The target was a bacterial cupin type-2 domain-containing protein.

Target sequence: MVNDPRIKIERWGSGSNEPLSEAALVKLLERQGYRCTRYTYPAGTYFPEHSHDVDKVDAVLKGRFKISLYGESVILMAGDYIYIPAKTTHSAEVIGNESVVSIDAVK

Starting nanobody, numbered sequentially along the chain: QVQLVESGGGLVQAGDSLRLSCAASGRTSSLATMAWFRQAPGKEREFVAAIMLKLGGLYYADSVRGRFTISKDNAKNTVNLRMNSLKSEDTAIYYCAARVFPFNGDLDDEDEYDYWGQGTQVTVSS

The two are predicted to dock like this:
Amino acid sequence: MVNDPRIKIERWGSGSNEPLSEAALVKLLERQGYRCTRYTYPAGTYFPEHSHDVDKVDAVLKGRFKISLYGESVILMAGDYIYIPAKTTHSAEVIGNESVVSIDAVK
Amino acid sequence: QVQLVESGGGLVQAGDSLRLSCAASGRTSSLATMAWFRQAPGKEREFVAAIMLKLGGLYYADSVRGRFTISKDNAKNTVNLRMNSLKSEDTAIYYCAARVFPFNGDLDDEDEYDYWGQGTQVTVSS
């Protein structure tokens, strides 16, 4: 359960028969003005607390990706994407035994 | 063209700590990832640790997790490996390696790295 109203998570599949795919998710995010890069993070990868000077989205295609911000943690799975505004301190971790495949979208 | 130079190797006793540094020069703005690999006598080169320079992601081989720490300094051209609780099994030549941005691949796959240093010897006596 997400308590902080600043946490904005969306889920692929609402209102469409189109299955989740990298191309579909990239197209969605590019239409919103983001530049997208695909990354694969092995199990055990950890991103210490940091921030960016640009707005970004972390979108998950595979695996379980824990994002922590505003004193809360959320677990993203395939089809989940989170909006992280510029200058927002956050951390992330690949949890479980699978790699995470993620789209890193930046403006 | 990127050049990598390792430093900080030496002879230490088991249980000691040691800090390796890797200085990168040249066209470093294109680098996406830096990593440490090591090669013990008679063995194949193996992955130790990696840092994603832009994203800050850290990844460690199981054999060093909890004992070694990879980091970058704010100058952005140096990556460090702090090695705590050293064991005789850590004796090896340690190599710094770097990957060019944008590149998708496994952080622990040596074939994915474009630039390599000459290596620095770490010897752990016990």
């Amino acid at each position: 359960m997400v308590n902080d109203p600043r946490i904005k998570i969306e889920r692929w599949g609402s209102g469409s028969n189109e299955p989740l795919s990298e191309a579909a998710l990239v197209k969605l995010l590019e239409r919103q003005g983001y530049r997208c890069t695909r990354y694969t993070y092995p199990a055990g990868t950890y991103f210490p607390e940091h921030s960016h000077d640009v707005d970004k989205v972390d979108a998950v295609l595979k695996g379980r990706f824990k994002i922590s911000l505003y004193g809360e943690s959320v677990i993203l799975m395939a089809g989940d994407y989170i909006y992280i505004p510029a200058k927002t301190t956050h951390s992330a971790e690949v949890i479980g035994n699978e790699s995470v495949v993620s789209i890193d979208a930046v403006k | 063209q990127v050049q990598l130079v390792e430093s900080g190797g030496g002879l230490v006793q088991a249980g000691d700590s040691l800090r390796l540094s890797c200085a990168a020069s040249g066209r470093t703005s294109s680098l996406a990832t830096m990593a440490w690999f090591r090669q013990a006598p008679g063995k194949e080169r193996e992955f130790v640790a990696a840092i994603m320079l832009k994203l800050g992601g850290l990844y460690y081989a199981d054999s060093v997790r909890g004992r070694f720490t990879i980091s970058k300094d704010n100058a952005k051209n140096t990556v460090n490996l702090r090695m705590n609780s050293l064991k005789s099994e850590d004796t090896a030549i340690y190599y710094c390696a770097a990957r060019v941005f944008p590149f998708n691949g496994d952080l622990d796959d040596e074939d994915e790295y474009d630039y390599w240093g000459q290596g620095t010897q770490v010897t752990v006596s016990s």

All structures and binding outcomes described here were predicted by computation, and none was measured in an assay.

## Variant 1: positions 100 and 101

The first variant combined V to T at position 100 with F to K at position 101, and the net result was improved predicted binding. Neither of these CDR3 positions made a persistent contact with the target before or after substitution, so the contacts did not explain the gain. Both substitutions were carried forward, and the variant became the current lead.

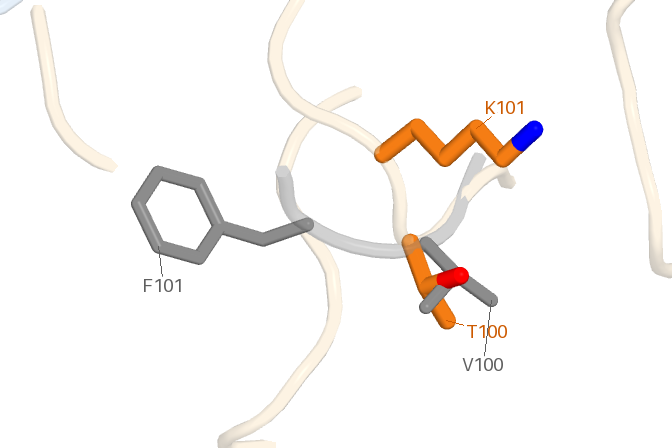
V to T at position 100 and F to K at position 101, with the old binder laid onto the new pose, old side chains gray and new ones orange; target residues, blue in other close-ups, are too distant to be drawn. Dashes in these pictures mark polar contacts in a single prediction; some don't hold up in repeat predictions, and the text doesn't count them.

## Variant 2: positions 56 and 103

G to I at position 56, with F to T at position 103, signalled a large loss of predicted affinity relative to the current lead. G56 in CDR2 had grazed target Y46, F47 and P48, while F103 in CDR3 had rested against target T40, Y41 and P42. The variant could not be placed reliably on the target, which left its contacts unknown, and it was discarded.

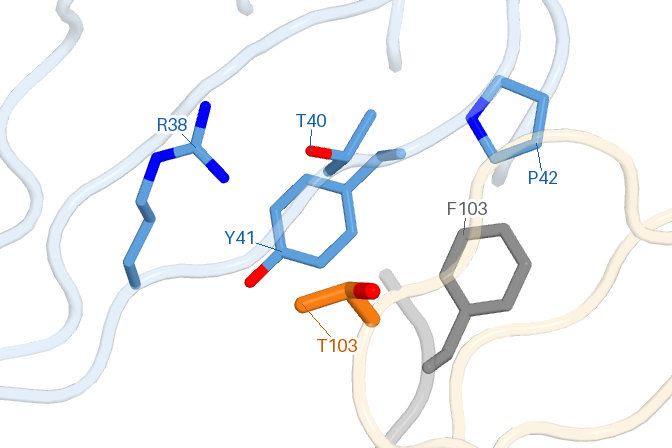
F to T at position 103, with target R38, T40, Y41 and P42.

## Variant 3: positions 58 and 104

With L to E at position 58 and N to R at position 104, modelled affinity was lower than that of the current lead. In CDR2, E58 preserved the leucine's main-chain hydrogen bond with target Y46 and its packing against target P48. In CDR3, R104 gave up the asparagine's faint contact with target R38 and T40, and elsewhere binder M52 lost its packing on target F47. Either loss, or the new charges, may have contributed, and neither substitution was kept.

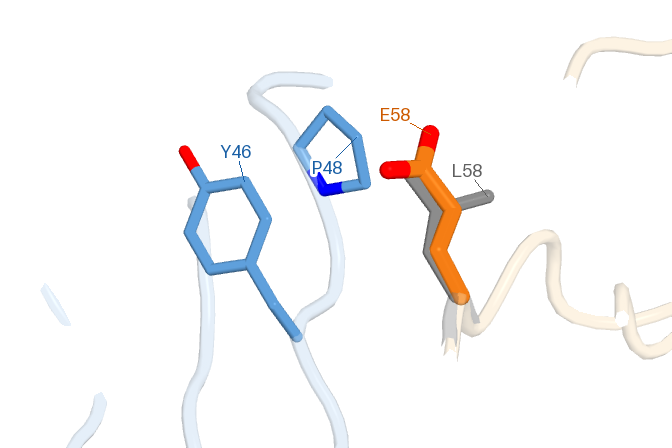
L to E at position 58, with target Y46 and P48.

## Variant 4: positions 55 and 107

L to K at position 55 and L to Q at position 107 yielded a binder predicted to hold the target about as firmly as the current lead. L55 in CDR2 had lain against the aromatic target residues Y39, Y41 and F47. The lysine retained only Y39 of these and formed a salt bridge with target D104, but also approached the like charge of target K56.

Q107 in CDR3 packed against target P42 as the leucine had, and binder F103 gained contact with target T45. The favorable and unfavorable changes plausibly cancelled, and the current lead was retained.

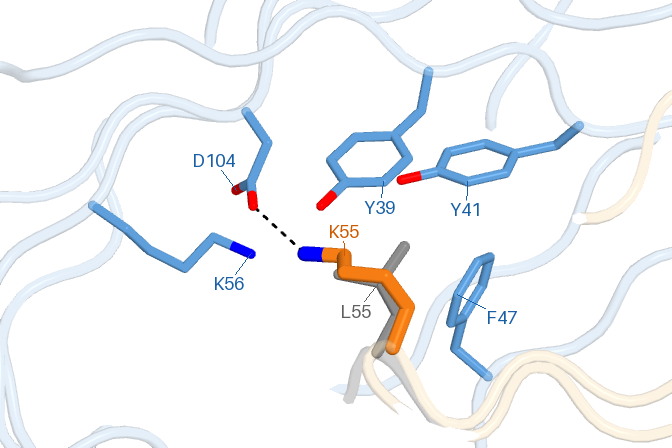
L to K at position 55, with target Y39, Y41, F47, K56 and D104.

## Variant 5: positions 55 and 103

Introducing L to H at position 55 and F to Y at position 103 was predicted to weaken binding. H55 hydrogen-bonded to target Y39 and packed against Y39 and F47, but no longer against Y41. Binder Y103 kept target Y41 while losing T40 and P42. The new hydrogen bond apparently did not offset the other effects of the pair, which was not adopted.

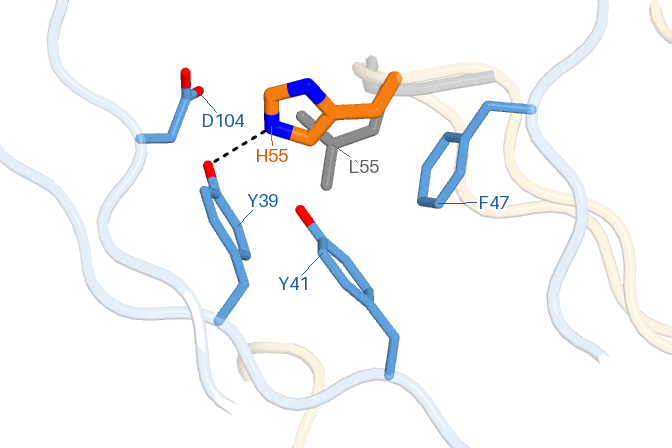
L to H at position 55, with target Y39, Y41, F47 and D104.

## Variant 6: positions 57 and 58

In the variant carrying G to N at position 57 and L to V at position 58, the computed association was far weaker than in the current lead. G57 had lightly touched target T45, Y46 and F47, directly beside the main-chain hydrogen bond from binder L58 to target Y46. No dependable pose emerged for the variant, and it was set aside. Glycine can adopt backbone angles that are costly for most residues, whereas β-branched valine restricts them, so either substitution could have distorted this stretch of CDR2.

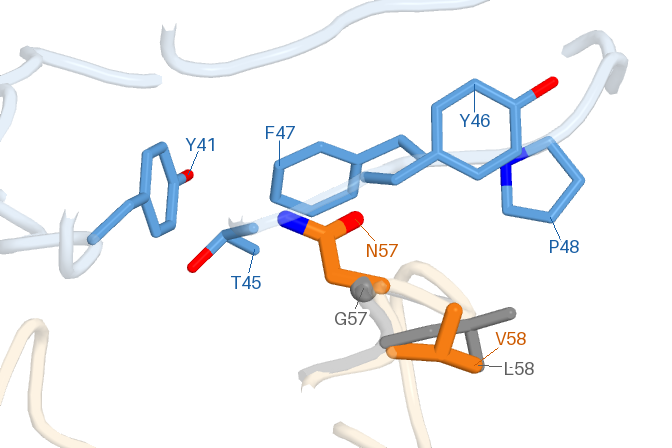
G to N at position 57 and L to V at position 58, laid onto the earlier design's pose, with target Y41, T45, Y46, F47 and P48.

## Variant 7: positions 56 and 58

The overall effect of G to H at position 56 and L to F at position 58 was much poorer predicted binding. Two rings now stood where the glycine and leucine had met the target segment from Y46 to P48, and the complex could not be modelled with confidence. Crowding was one possible cause, and altered loop geometry another. The current lead was unchanged.

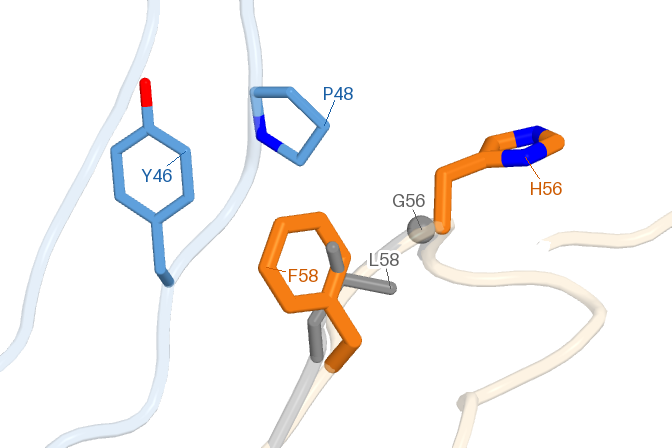
G to H at position 56 and L to F at position 58, with target Y46 and P48.

## Variant 8: histidine at position 59

The single substitution Y to H at position 59 pointed to a loss of predicted affinity. Y59 in CDR2 had packed against target P42, and the histidine exchanged this contact for a hydrogen bond to the backbone of target A43. Aromatic faces associate favorably with proline rings, which suggested that the tyrosine's packing was worth more than the new polar contact. Y59 was retained.

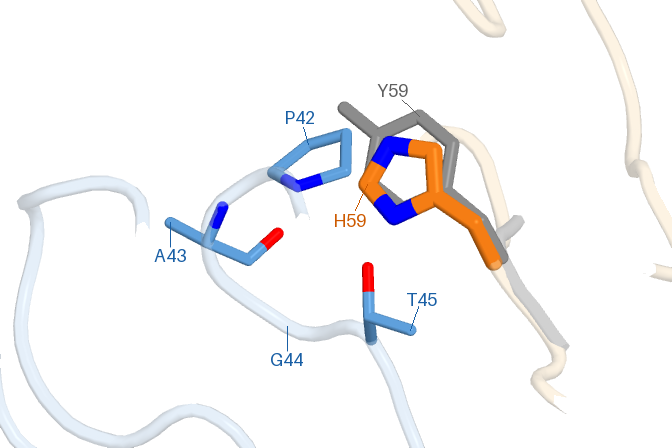
Y to H at position 59, with target P42, A43, G44 and T45.

## Variant 9: arginine at position 59

With Y to R at position 59, computed affinity fell below that of the current lead. The arginine hydrogen-bonded to the backbone of target A43 and lay against G44, but the contact with P42 disappeared, as did the packing of binder M52 on target F47. Two different side chains had thus reached A43 at the expense of P42 without benefit, supporting the inference that the proline was the more valuable partner. The substitution was dropped.

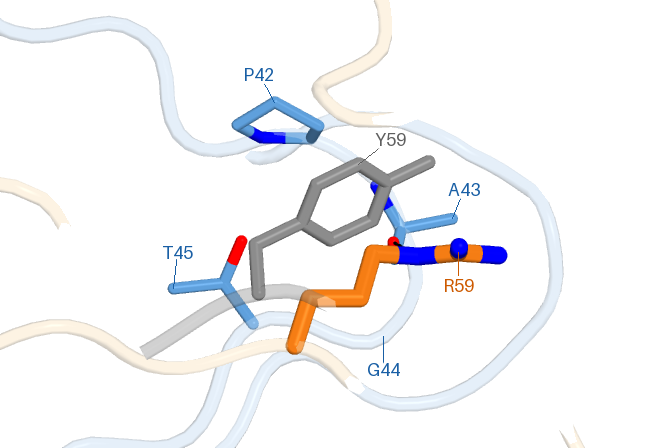
Y to R at position 59, with target P42, A43, G44 and T45.

## Variant 10: positions 56 and 58

G to D at position 56 and L to A at position 58 produced a binder expected to grip the target far less firmly than the current lead. It had no trustworthy pose and was not kept. Alanine offered less surface than leucine for target P48, while aspartate placed a charge where the glycine had skimmed the target. Because hydrophobic, aromatic and acidic residues at position 56 had all accompanied large losses, removal of the glycine was the likelier common cause.

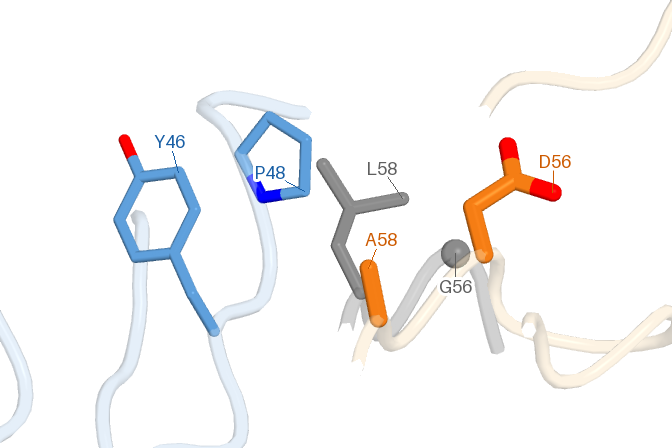
G to D at position 56 and L to A at position 58, with target Y46 and P48.

## Variant 11: positions 103 and 104

Adding F to L at position 103 and N to E at position 104 made predicted binding weaker. Of the phenylalanine's target partners T40, Y41 and P42, the smaller leucine reached only P42, and E104 lost the asparagine's marginal contact with target R38 and T40. CDR3 thus surrendered contact without gaining any, which may account for the decline. Neither substitution was carried forward.

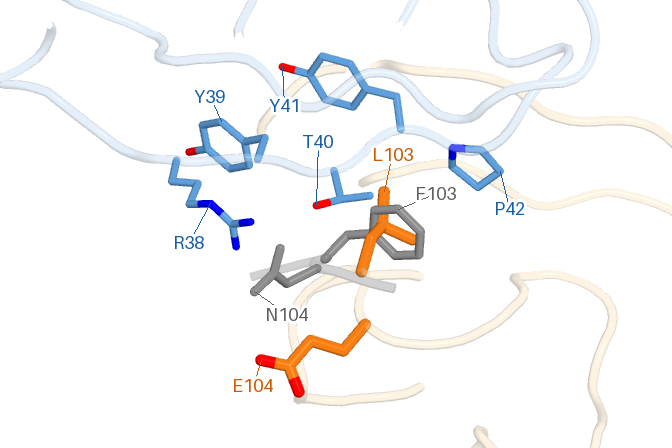
F to L at position 103 and N to E at position 104, with target R38 through P42.

## Variant 12: positions 55 and 57

In the variant with L to M at position 55 and G to P at position 57, the modelled interaction was much weaker than in the current lead. No reliable pose was obtained, and the pair was rejected. Methionine could in principle have preserved hydrophobic contact with target Y39, Y41 and F47. Suspicion therefore fell mainly on the proline, which locks the backbone and removes its amide hydrogen, although its effect was not isolated.

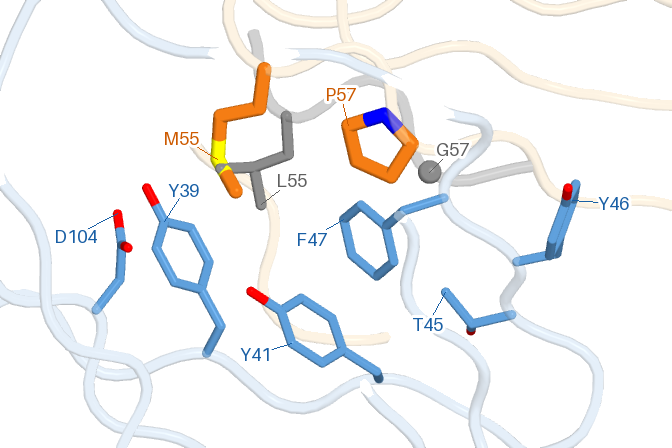
L to M at position 55 and G to P at position 57, with target Y39, Y41, T45, Y46, F47 and D104.

## Variant 13: position 103

The outcome of F to N at position 103 was improved predicted binding. The phenylalanine's packing against target T40, Y41 and P42 gave way to a hydrogen bond from the asparagine to the backbone of T40. A small amide is well suited to pairing with exposed main-chain groups on a strand. Tyrosine and leucine had also shed packing here without forming such a bond, which may explain the difference, although each had come with a second substitution. This variant became the current lead.

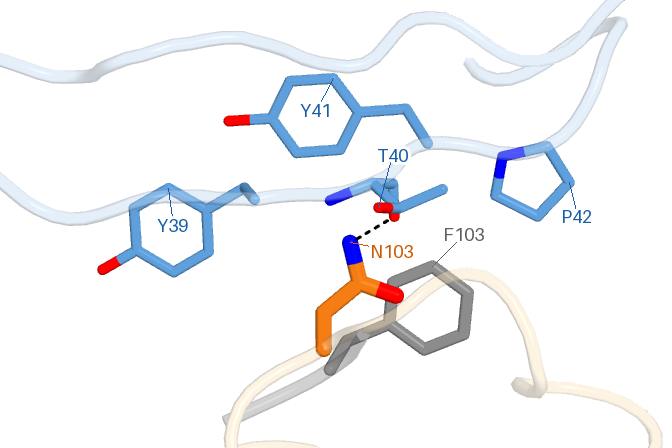
F to N at position 103, with target Y39, T40, Y41 and P42.

## Variant 14: positions 56 and 57

G to N at position 56, together with G to N at position 57, registered a large loss of computed affinity. The glycines had made only glancing contact with target T45 through P48, yet without them the binder could not be positioned with confidence. Since nothing else had changed, this loss belonged to the glycine pair itself, probably through loop shape or a lack of room for side chains. Both glycines were retained.

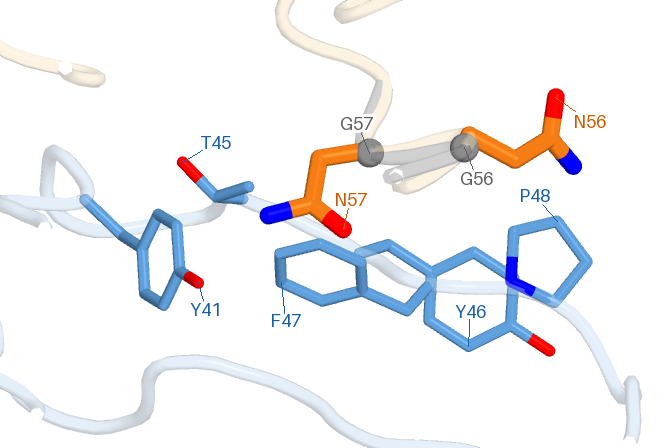
G to N at positions 56 and 57, laid onto the earlier design's pose, with target Y41, T45, Y46, F47 and P48.

## Variant 15: positions 58 and 59

With L to R at position 58 and Y to F at position 59, predicted affinity was lower than that of the current lead. R58 maintained the main-chain hydrogen bond with target Y46 and the contact with P48, and F59 still lay against target P42. The contacts therefore did not explain the decline, and the added charge could not be separated from the missing hydroxyl. The pair was not adopted.

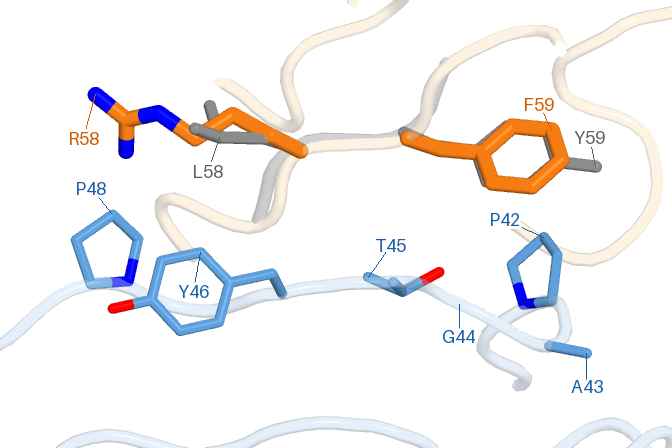
L to R at position 58 and Y to F at position 59, with target P42 through Y46 and P48.

## Variant 16: positions 55 and 105

L to Q at position 55 and G to T at position 105 gave a binder predicted to hold the target more firmly than the current lead. Q55 packed against target Y39 and Y41, just as the leucine did in that lead. In CDR3, G105 had formed a main-chain hydrogen bond with target T40, which the threonine merely brushed.

The surrounding interface also rearranged. Binder N103 lost its hydrogen bond to the backbone of target T40 while binder N104 gained one, and binder M52 left target F47 for P42 and T45. The improvement may have arisen from this resettling of the loops, but could not be assigned to either substitution alone. Both were carried forward into the new current lead.

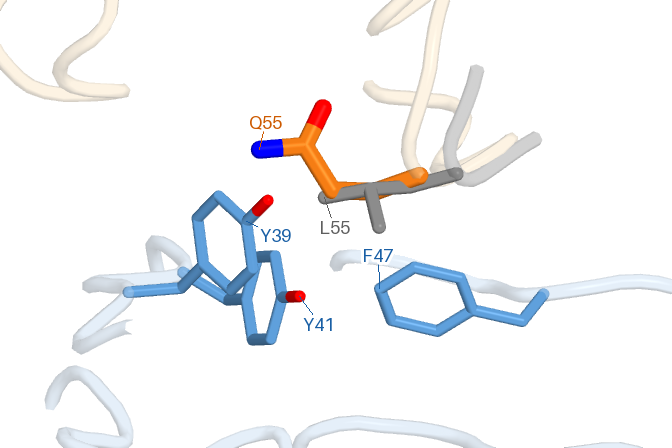
L to Q at position 55, with target Y39, Y41 and F47.

## Variant 17: positions 55 and 57

Introducing Q to D at position 55 and G to Y at position 57 was predicted to make binding far weaker. The variant lacked a credible pose and was discarded. The short, charged aspartate may have packed poorly against target Y39 and Y41 or been repelled by target D104. However, every earlier replacement of binder G57 had accompanied a similar collapse, so the tyrosine alone might have sufficed.

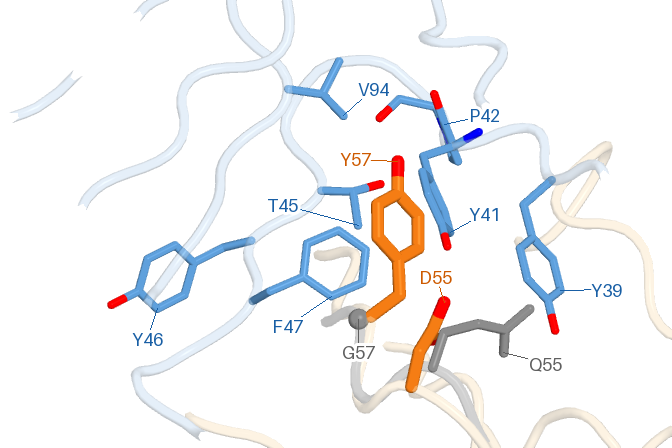
Q to D at position 55 and G to Y at position 57, laid onto the earlier design's pose, with target Y39, Y41, P42, T45, Y46, F47 and V94.

## The final design and the target's preferences

The best design overall was variant 16, which had a confidently modelled interface and far better predicted binding than the starting nanobody. It carried L to Q at position 55, V to T at position 100, F to K at position 101, F to N at position 103 and G to T at position 105.

Final sequence: QVQLVESGGGLVQAGDSLRLSCAASGRTSSLATMAWFRQAPGKEREFVAAIMLKQGGLYYADSVRGRFTISKDNAKNTVNLRMNSLKSEDTAIYYCAARTKPNNTDLDDEDEYDYWGQGTQVTVSS

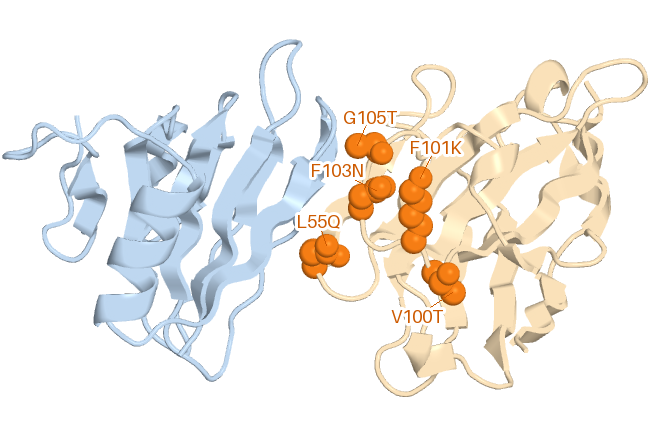
The whole final complex, with the target pale blue, the binder pale orange and the side chains that differ from the start shown as orange spheres.

The predictions favored a binder that covered target Y39 through P48 by packing on its aromatic and proline rings and hydrogen-bonding to its backbone. CDR2 carried most of this interface. Binder M52 lay against target Y41, P42 and T45, and binder L58 paired its main chain with target Y46 while packing on P48. Position 59 was best served by tyrosine against target P42. Position 55 appeared to need a side chain able to pack on both target Y39 and Y41, as leucine and glutamine did, although lysine with a salt bridge was tolerated.

In CDR3, the predictions favored a small amide bonded to the backbone of target T40, supplied first by N103 and finally by N104. Binder L107 added packing on target P42, a contact that glutamine could also make. T100 and K101 were favored as a pair without any steady contact.

The predictions disfavored trading the P42 contact of binder Y59 for a hydrogen bond to target A43. Charged residues at binder positions 58 and 104 also accompanied losses, though only in paired substitutions. Above all, they favored keeping binder G56 and G57, since every variant that replaced either glycine had far weaker predicted binding.